Biochemist: The target is a DUF3077 domain-containing protein from Pseudomonas: MDGDDMVGEAEAVTARELVIILGQYHSAIARLGSGIISLAGVLRRSEDADVKQAADEAWAKLNEFIDCMEGVADGLNALTQKKEAGNGE

The starting design is a 71-residue minibinder: MSEEERRARRELYRAIRDLLEQSAEDVKEILRAAAGFPDDPDVQRIAERGIRANLSVLQAAVNLILALADQ

A model of the two together, with the target as the first chain:
């Protein structure tokens, strides 16, 4: 038998374990986004031009991050479609 | 399907339910931040975009996991 009956691939990672880790990652992202909104939302209204510009730049980066997340979702959906269309292709 | 397989599926679905319950709390966290700026349409828009993107990733990832587990 090669390896421990190939159990490394089956026993090392379960779907349940992936769901749990996904939840932790998603929660971390949500908390970070909440913090950035709270901070940048205040600073965007500053009468100090340097502070306002820094907040505007952070805001732009947050929008870019969201664009990337939309791309991740699209990629994951594409993998699911590929899997359902042909499981060995 | 063996009893071990049925138990594993029940545990998977419970983990998914817990994930969805946690995601609802995470959405509320983002909404609480946005609620501090009710007159700022840019804050409301970015919060909405962020919530949708996060839920879309979550849904897509769960769907893929289920498709792979269905083998």
């Amino acid at each position: 038998m090669d390896g421990d009956d190939m159990v490394g691939e089956a026993e090392a990672v379960t779907a349940r374990e992936l769901v749990i880790i996904l939840g932790q990652y998603h929660s971390a992202i949500a908390r970070l986004g909440s913090g950035i909104i709270s901070l940048a939302g205040v600073l965007r209204r500053s009468e100090d031009a340097d502070v306002k510009q820094a907040a505007d730049e952070a805001w732009a980066k947050l929008n870019e991050f969201i664009d990337c997340m939309e791309g991740v979702a699209d990629g994951l959906n594409a993998l699911t479609q590929k899997k359902e269309a042909g499981n060995g292709e | 399907m063996s009893e071990e397989e049925r138990r594993a599926r029940r545990e998977l679905y419970r983990a998914i339910r817990d994930l969805l319950e946690q995601s609802a709390e995470d959405v509320k966290e983002i909404l609480r931040a946005a609620a501090g700026f009710p007159d700022d349409p840019d804050v409301q828009r970015i919060a909405e975009r962020g919530i949708r993107a996060n839920l879309s990733v979550l849904q897509a990832a769960v769907n893929l996991i289920l498709a792979l587990a269905d083998q």

Where do they meet?

Structural biologist: The binder's two helices and connecting loop lie along a helical face of the target. There the target offers hydrophobic residues such as Leu22, Ile37, Met69 and Leu76, along with His26 and charged groups such as Arg44 and Glu70. All structures and binding outcomes here are predictions, with no measurements behind them.

Biochemist: Binder Ala53 rests against target Met69. Could tryptophan's smaller aromatic relative, tyrosine, in place of Ala53 give a tighter hold?

Structural biologist: No, the predicted hold is far looser. The mutant has no reliable placement on the target, so its contacts are unknown. The ring probably cannot fit where a methyl group sits.

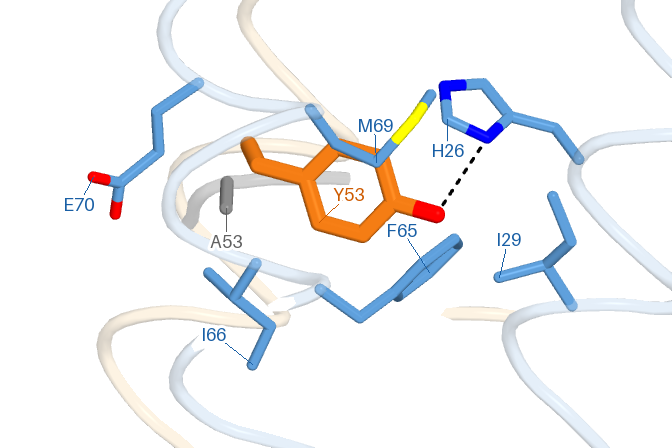
Tyrosine in place of Ala53 near target Ile66 and Met69, with the old side chain gray, the new one orange and target residues blue. In every panel, a dashed line is a polar contact in that particular model; some don't hold up in repeat predictions, and the text doesn't count them.

Biochemist: Binder Ala33 touches target Ser34 and Ile37. Suppose valine takes its place. Is this a poorer binder?

Structural biologist: No, it is predicted to be about as good. Valine keeps target Ile37 and trades Ser34 for Ser38, apparently an even exchange. Alanine stays.

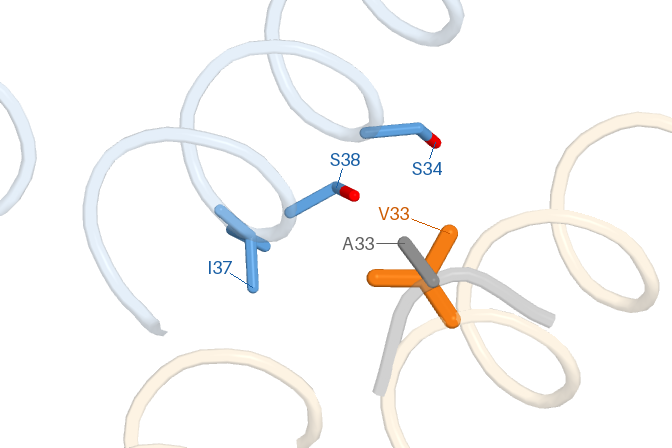
Valine in place of Ala33, beside target Ser34, Ile37 and Ser38.

Biochemist: What's the likely effect of glutamine in place of Val43, which leans on target Trp59?

Structural biologist: Likely a loss in binding. Glutamine still meets that ring and hydrogen-bonds to the backbone of target Ile37, but this may not repay the cost of taking a polar amide out of water.

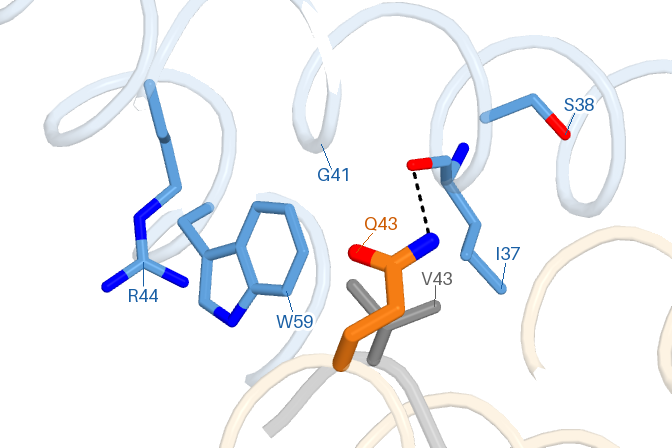
Glutamine in place of Val43, near target Ile37 and Trp59.

Biochemist: Binder Asp26 hydrogen-bonds to target His26 and Ser27 and touches Ala30. Does proline in its place weaken or strengthen binding?

Structural biologist: It greatly weakens predicted binding. Proline touches target Ser27 and Ala30 but makes neither hydrogen bond. Lacking a backbone amide hydrogen, it probably also disturbs the binder's first helix.

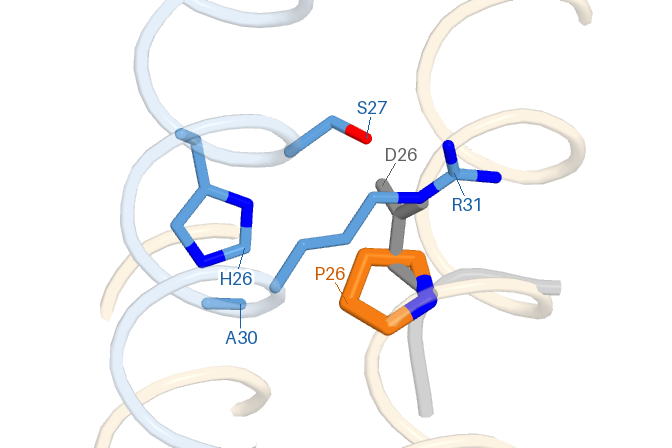
Proline in place of binder Asp26, facing target His26, Ser27 and Ala30.

Biochemist: Binder Ala60 sits against target Ala73 and Leu76. In your view, is leucine in its place a gain or a loss?

Structural biologist: Seemingly a loss, as modelled. Leucine keeps both neighbours and reaches target Asn77, but its bulk may crowd closely set helices.

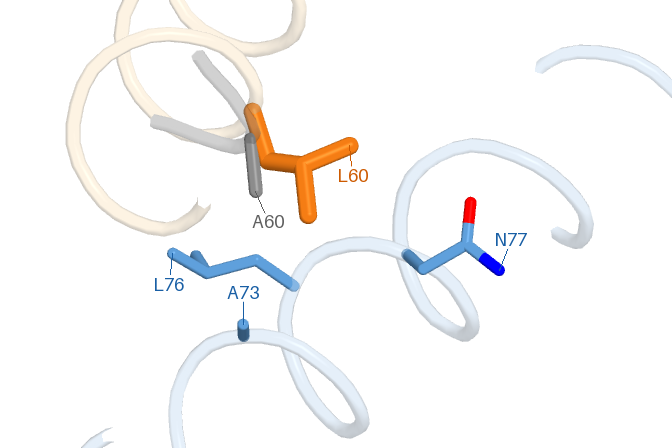
Leucine in place of Ala60, with target Ala73, Leu76 and Asn77.

Biochemist: What's the verdict on asparagine in place of Leu64, which lies against target Leu79 and Thr80?

Structural biologist: Unfavourable, with much weaker predicted binding. Asparagine hydrogen-bonds to target Thr80 and the backbone of Leu76. Those bonds appear to be poor compensation for leucine's hydrophobic packing.

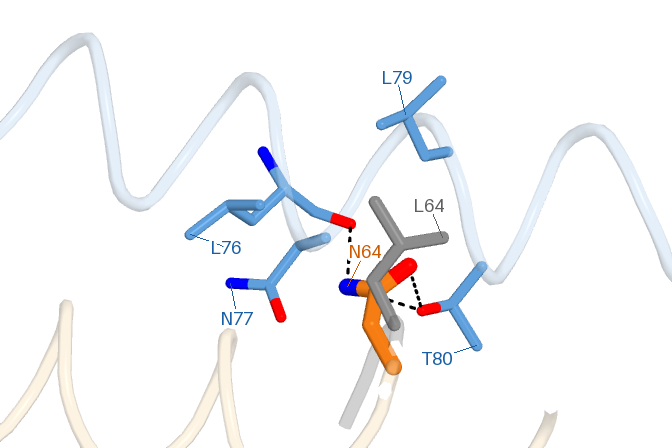
Asparagine in place of Leu64, near target Leu76, Leu79 and Thr80.

Biochemist: Binder Gln22 only grazes target Ser27. Could glutamate in its place tighten the hold?

Structural biologist: No, the computed hold stays similar. Glutamate just brushes target Gly23, so the new charge probably remains in water at the rim. Glutamine is retained.

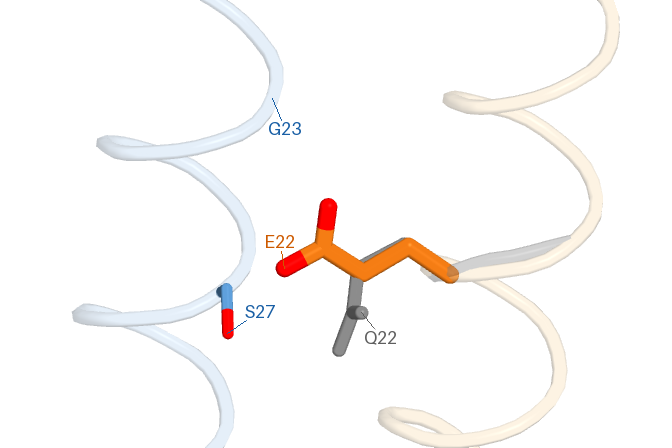
Glutamate in place of Gln22, near target Gly23 and Ser27.

Biochemist: Binder Val57 nestles among target Met69, Val72 and Ala73. With tryptophan in place of Val57, would binding be poorer?

Structural biologist: Yes, poorer by prediction. The ring keeps target Val72 and reaches Gly23, His26 and Leu76, while the binder's first helix loses contacts with target Ala15 and Val19. That suggests it wedges part of the interface open.

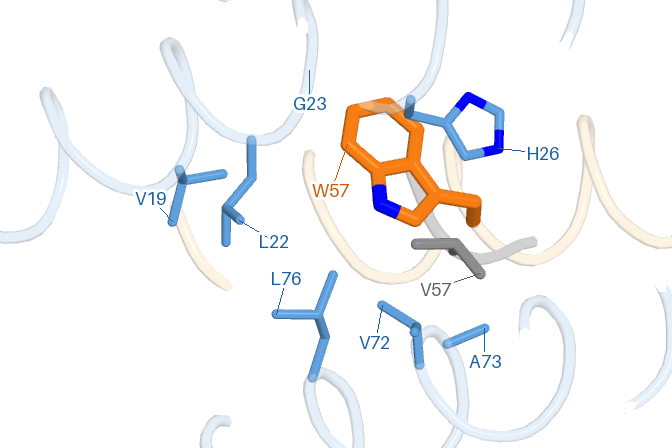
Tryptophan in place of Val57, among target Gly23, His26, Val72 and Leu76.

Biochemist: Binder Ile30 contacts target Ala30. What's the likely effect of methionine in its place?

Structural biologist: A large predicted loss. Methionine touches the same residue, and polar contacts elsewhere are both gained and lost, so the contacts don't explain a drop this big.

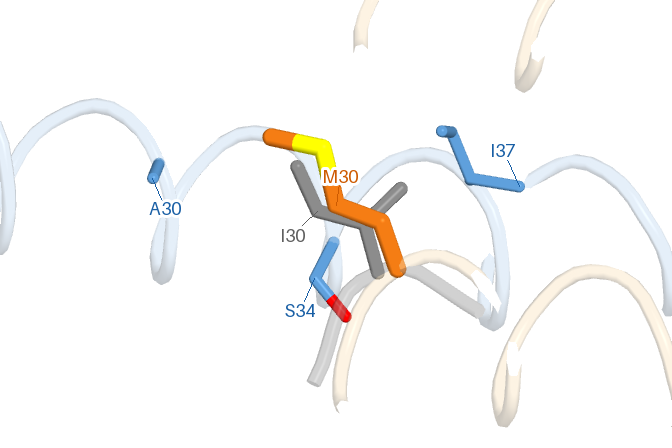
Methionine in place of binder Ile30, near target Ala30, Ser34 and Ile37.

Biochemist: Back to binder Asp26, with its hydrogen bonds to target His26 and Ser27. Does tryptophan in its place weaken or strengthen binding?

Structural biologist: Neither; predicted binding is steady. Tryptophan lies against target His26 and Ala30, and its broad surface may make up for the missing bonds. The parent sequence, meaning the best so far, keeps aspartate.

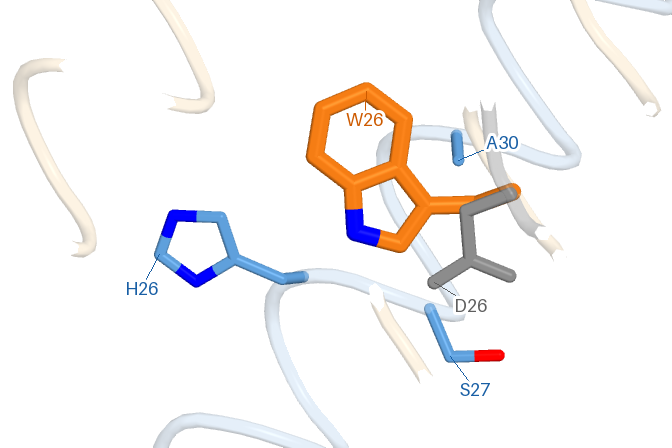
Tryptophan in place of binder Asp26, beside target His26, Ser27 and Ala30.

Biochemist: Binder Leu58 meets target Leu22 and His26. Do you see methionine in its place as a gain or a loss?

Structural biologist: A heavy loss, going by the prediction. Methionine retains target His26 but loses Leu22, suggesting that leucine's branched shape matters as well as its hydrophobicity.

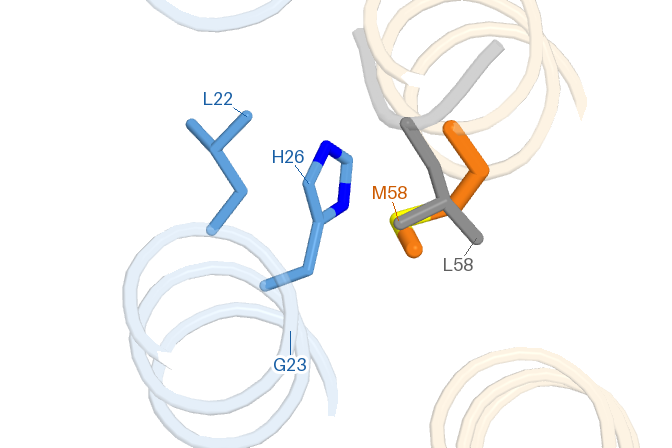
Methionine in place of Leu58, with target Leu22, Gly23 and His26.

Biochemist: Binder Glu29 shares a backbone hydrogen bond with target Ser34. What's the verdict on tyrosine in its place?

Structural biologist: Unfavourable, with weaker binding expected. The bond survives and tyrosine leans on target Arg31. Losing a negative charge near that arginine may outweigh the added packing.

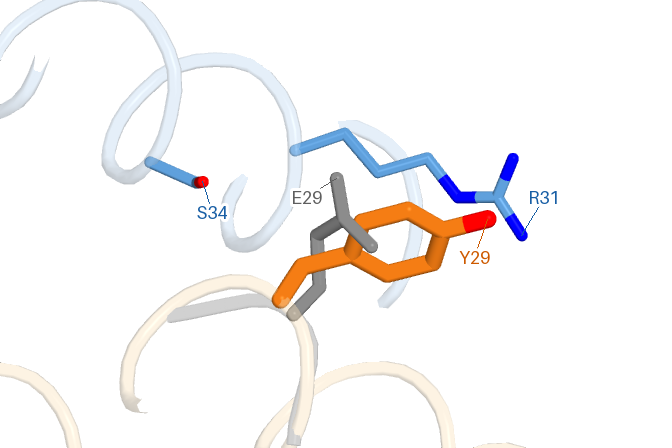
Tyrosine in place of Glu29, beside target Arg31 and Ser34.

Biochemist: Binder Ala69 scarcely reaches target Ala15. Could isoleucine in place of Ala69 give a tighter hold?

Structural biologist: Yes, a tighter predicted hold, and this mutant becomes the parent sequence. Isoleucine only skims target Glu11 and Ala15, but the binder's amino-terminal end gains contacts with target Asp5, Gly8 and Glu9, while some packing on Leu18 and Val19 goes. The benefit may come from this end of the complex resettling.

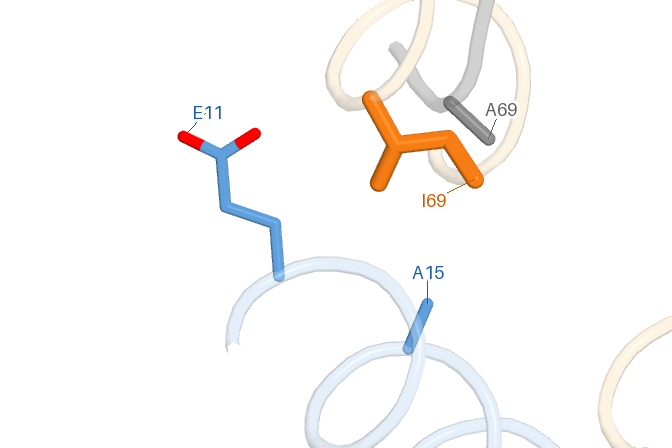
Isoleucine in place of Ala69, near target Glu11 and Ala15.

Biochemist: In this parent sequence, binder Asp26 also forms a salt bridge with target Arg31. Suppose histidine takes the aspartate's place. Is binding poorer?

Structural biologist: Yes, it is modelled as poorer. Histidine keeps the hydrogen bond to target Ser27, but loses the one to target His26 and the salt bridge. Since tryptophan is tolerated in the starting design, charge is probably not the whole story; the smaller ring may compensate less well.

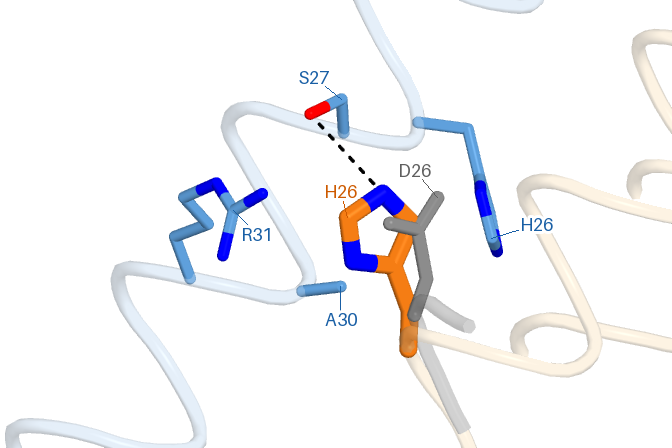
Histidine in place of binder Asp26, facing target His26, Ser27, Ala30 and Arg31.

Biochemist: Binder Leu20 has no consistent contact with the target. What's the likely effect of arginine in its place?

Structural biologist: A predicted gain, so arginine joins Ile69 in the parent sequence. It makes no lasting target contact either, although binder Leu64 gains a backbone hydrogen bond with target Thr80. Direct contacts don't explain the improvement.

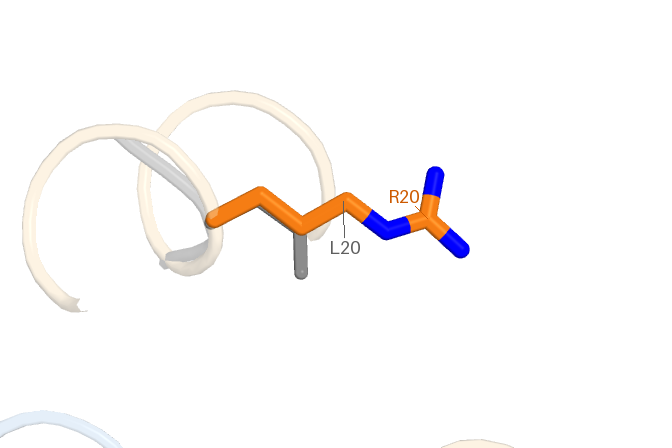
Arginine in place of Leu20, with no target residue close enough to draw.

Biochemist: Binder Val62 lightly brushes target Leu22. Does phenylalanine in its place weaken or strengthen binding?

Structural biologist: It weakens computed binding. The ring only grazes target Val19 and Leu22, and binder Ala61 loses its contact with the latter. The extra bulk may displace a useful neighbour.

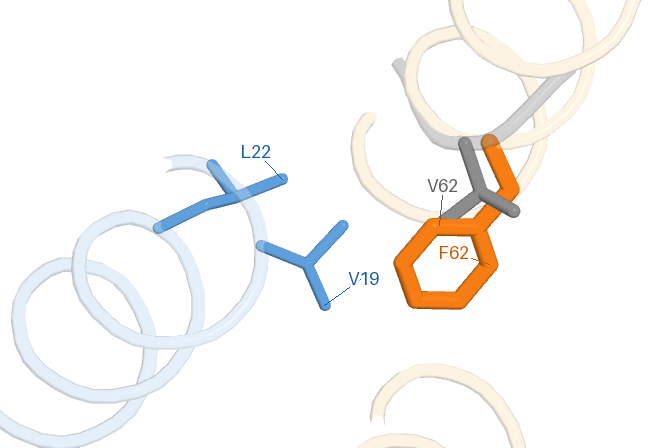
Phenylalanine in place of Val62, near target Val19 and Leu22.

Biochemist: Binder Leu55 makes glancing contact with target His26. Is isoleucine in its place a gain or a loss?

Structural biologist: Seemingly neither; the prediction is a wash. Isoleucine has no persistent target contact, so this position probably contributes little directly. Leucine stays.

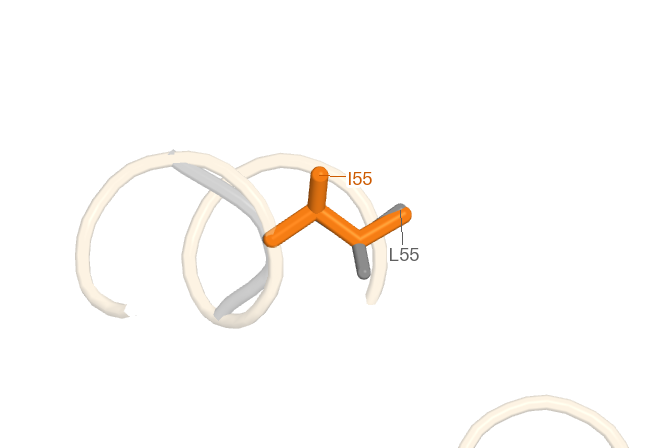
Isoleucine in place of Leu55, with no target residue near enough to show.

Biochemist: Binder Asn54 sits against target His26 and Met69. What's the verdict on methionine in its place?

Structural biologist: Favourable: predicted binding improves, and the substitution enters the parent sequence. Methionine keeps both contacts and adds target Ile29 and Ala30. A flexible, nonpolar chain plausibly fills this largely hydrophobic patch better than a short amide.

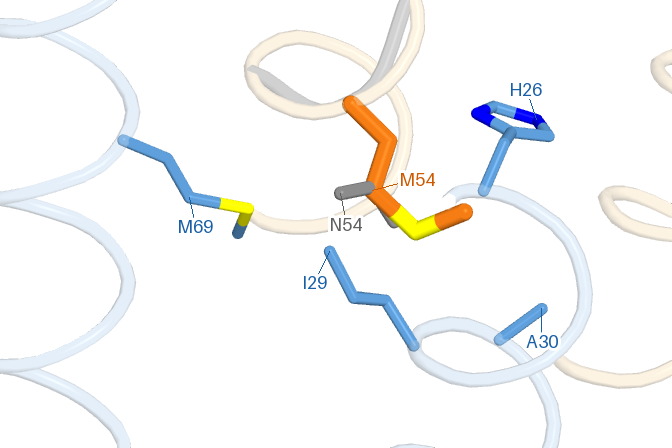
Methionine in place of Asn54, among target His26, Ile29, Ala30 and Met69.

Biochemist: Phe37, in the binder's loop, covers target Ile37, Ser38, Gly41 and Val42. Could leucine in place of Phe37 tighten the hold?

Structural biologist: No, a far looser hold is predicted, with no dependable bound arrangement. Glycine leaves a shallow surface on the target helix, which a flat ring probably covers better than leucine can.

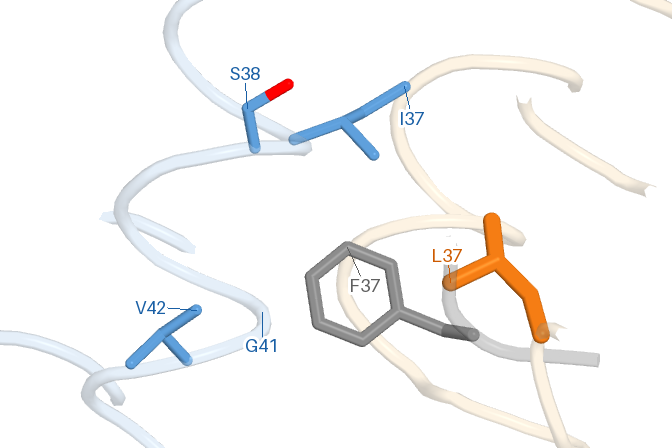
Leucine in place of binder Phe37, overlaid on the parent's pose beside target Ile37, Ser38, Gly41 and Val42.

Biochemist: Which sequence ranks best overall?

Structural biologist: The one carrying Arg20, Met54 and Ile69, predicted to bind far better than the starting design: MSEEERRARRELYRAIRDLREQSAEDVKEILRAAAGFPDDPDVQRIAERGIRAMLSVLQAAVNLILALIDQ

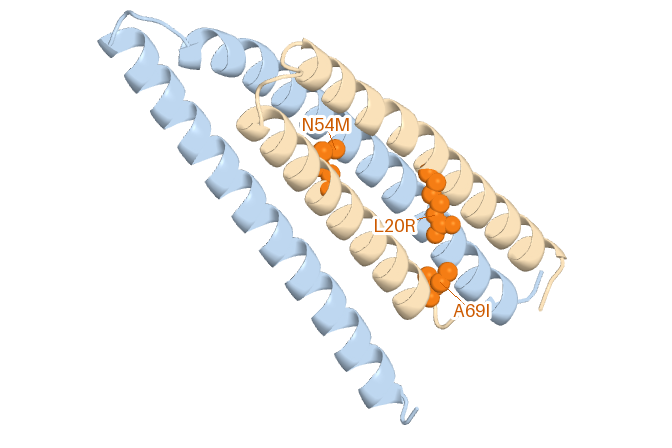
The final complex, with the target pale blue, the binder pale orange and side chains that differ from the start as orange spheres.

Biochemist: What does this target want from a binder?

Structural biologist: The predictions favour a closely fitted hydrophobic face. On the binder, that means aromatic Phe37 over target Gly41, flexible Met54 reaching target Ile29, and branched nonpolar side chains at Ile30, Val43, Val57, Leu58 and Leu64. Small alanines suit binder positions 53 and 60, while Arg20 and Ile69 seem to help largely indirectly.

Around that face, the models favour binder Glu29 and Asp26, though tryptophan can stand in for the latter. They also pair binder Asp40 and Asp42 with target Arg44, and binder Arg49 with target Asp67 and Glu70, although no mutant tests those salt bridges.

The predictions argue against extra bulk at binder positions 53, 57, 60 and 62, polar amides at 43 and 64, and proline or histidine at 26. Even conservative hydrophobic substitutions at 30, 37 and 58 are expected to cost a great deal.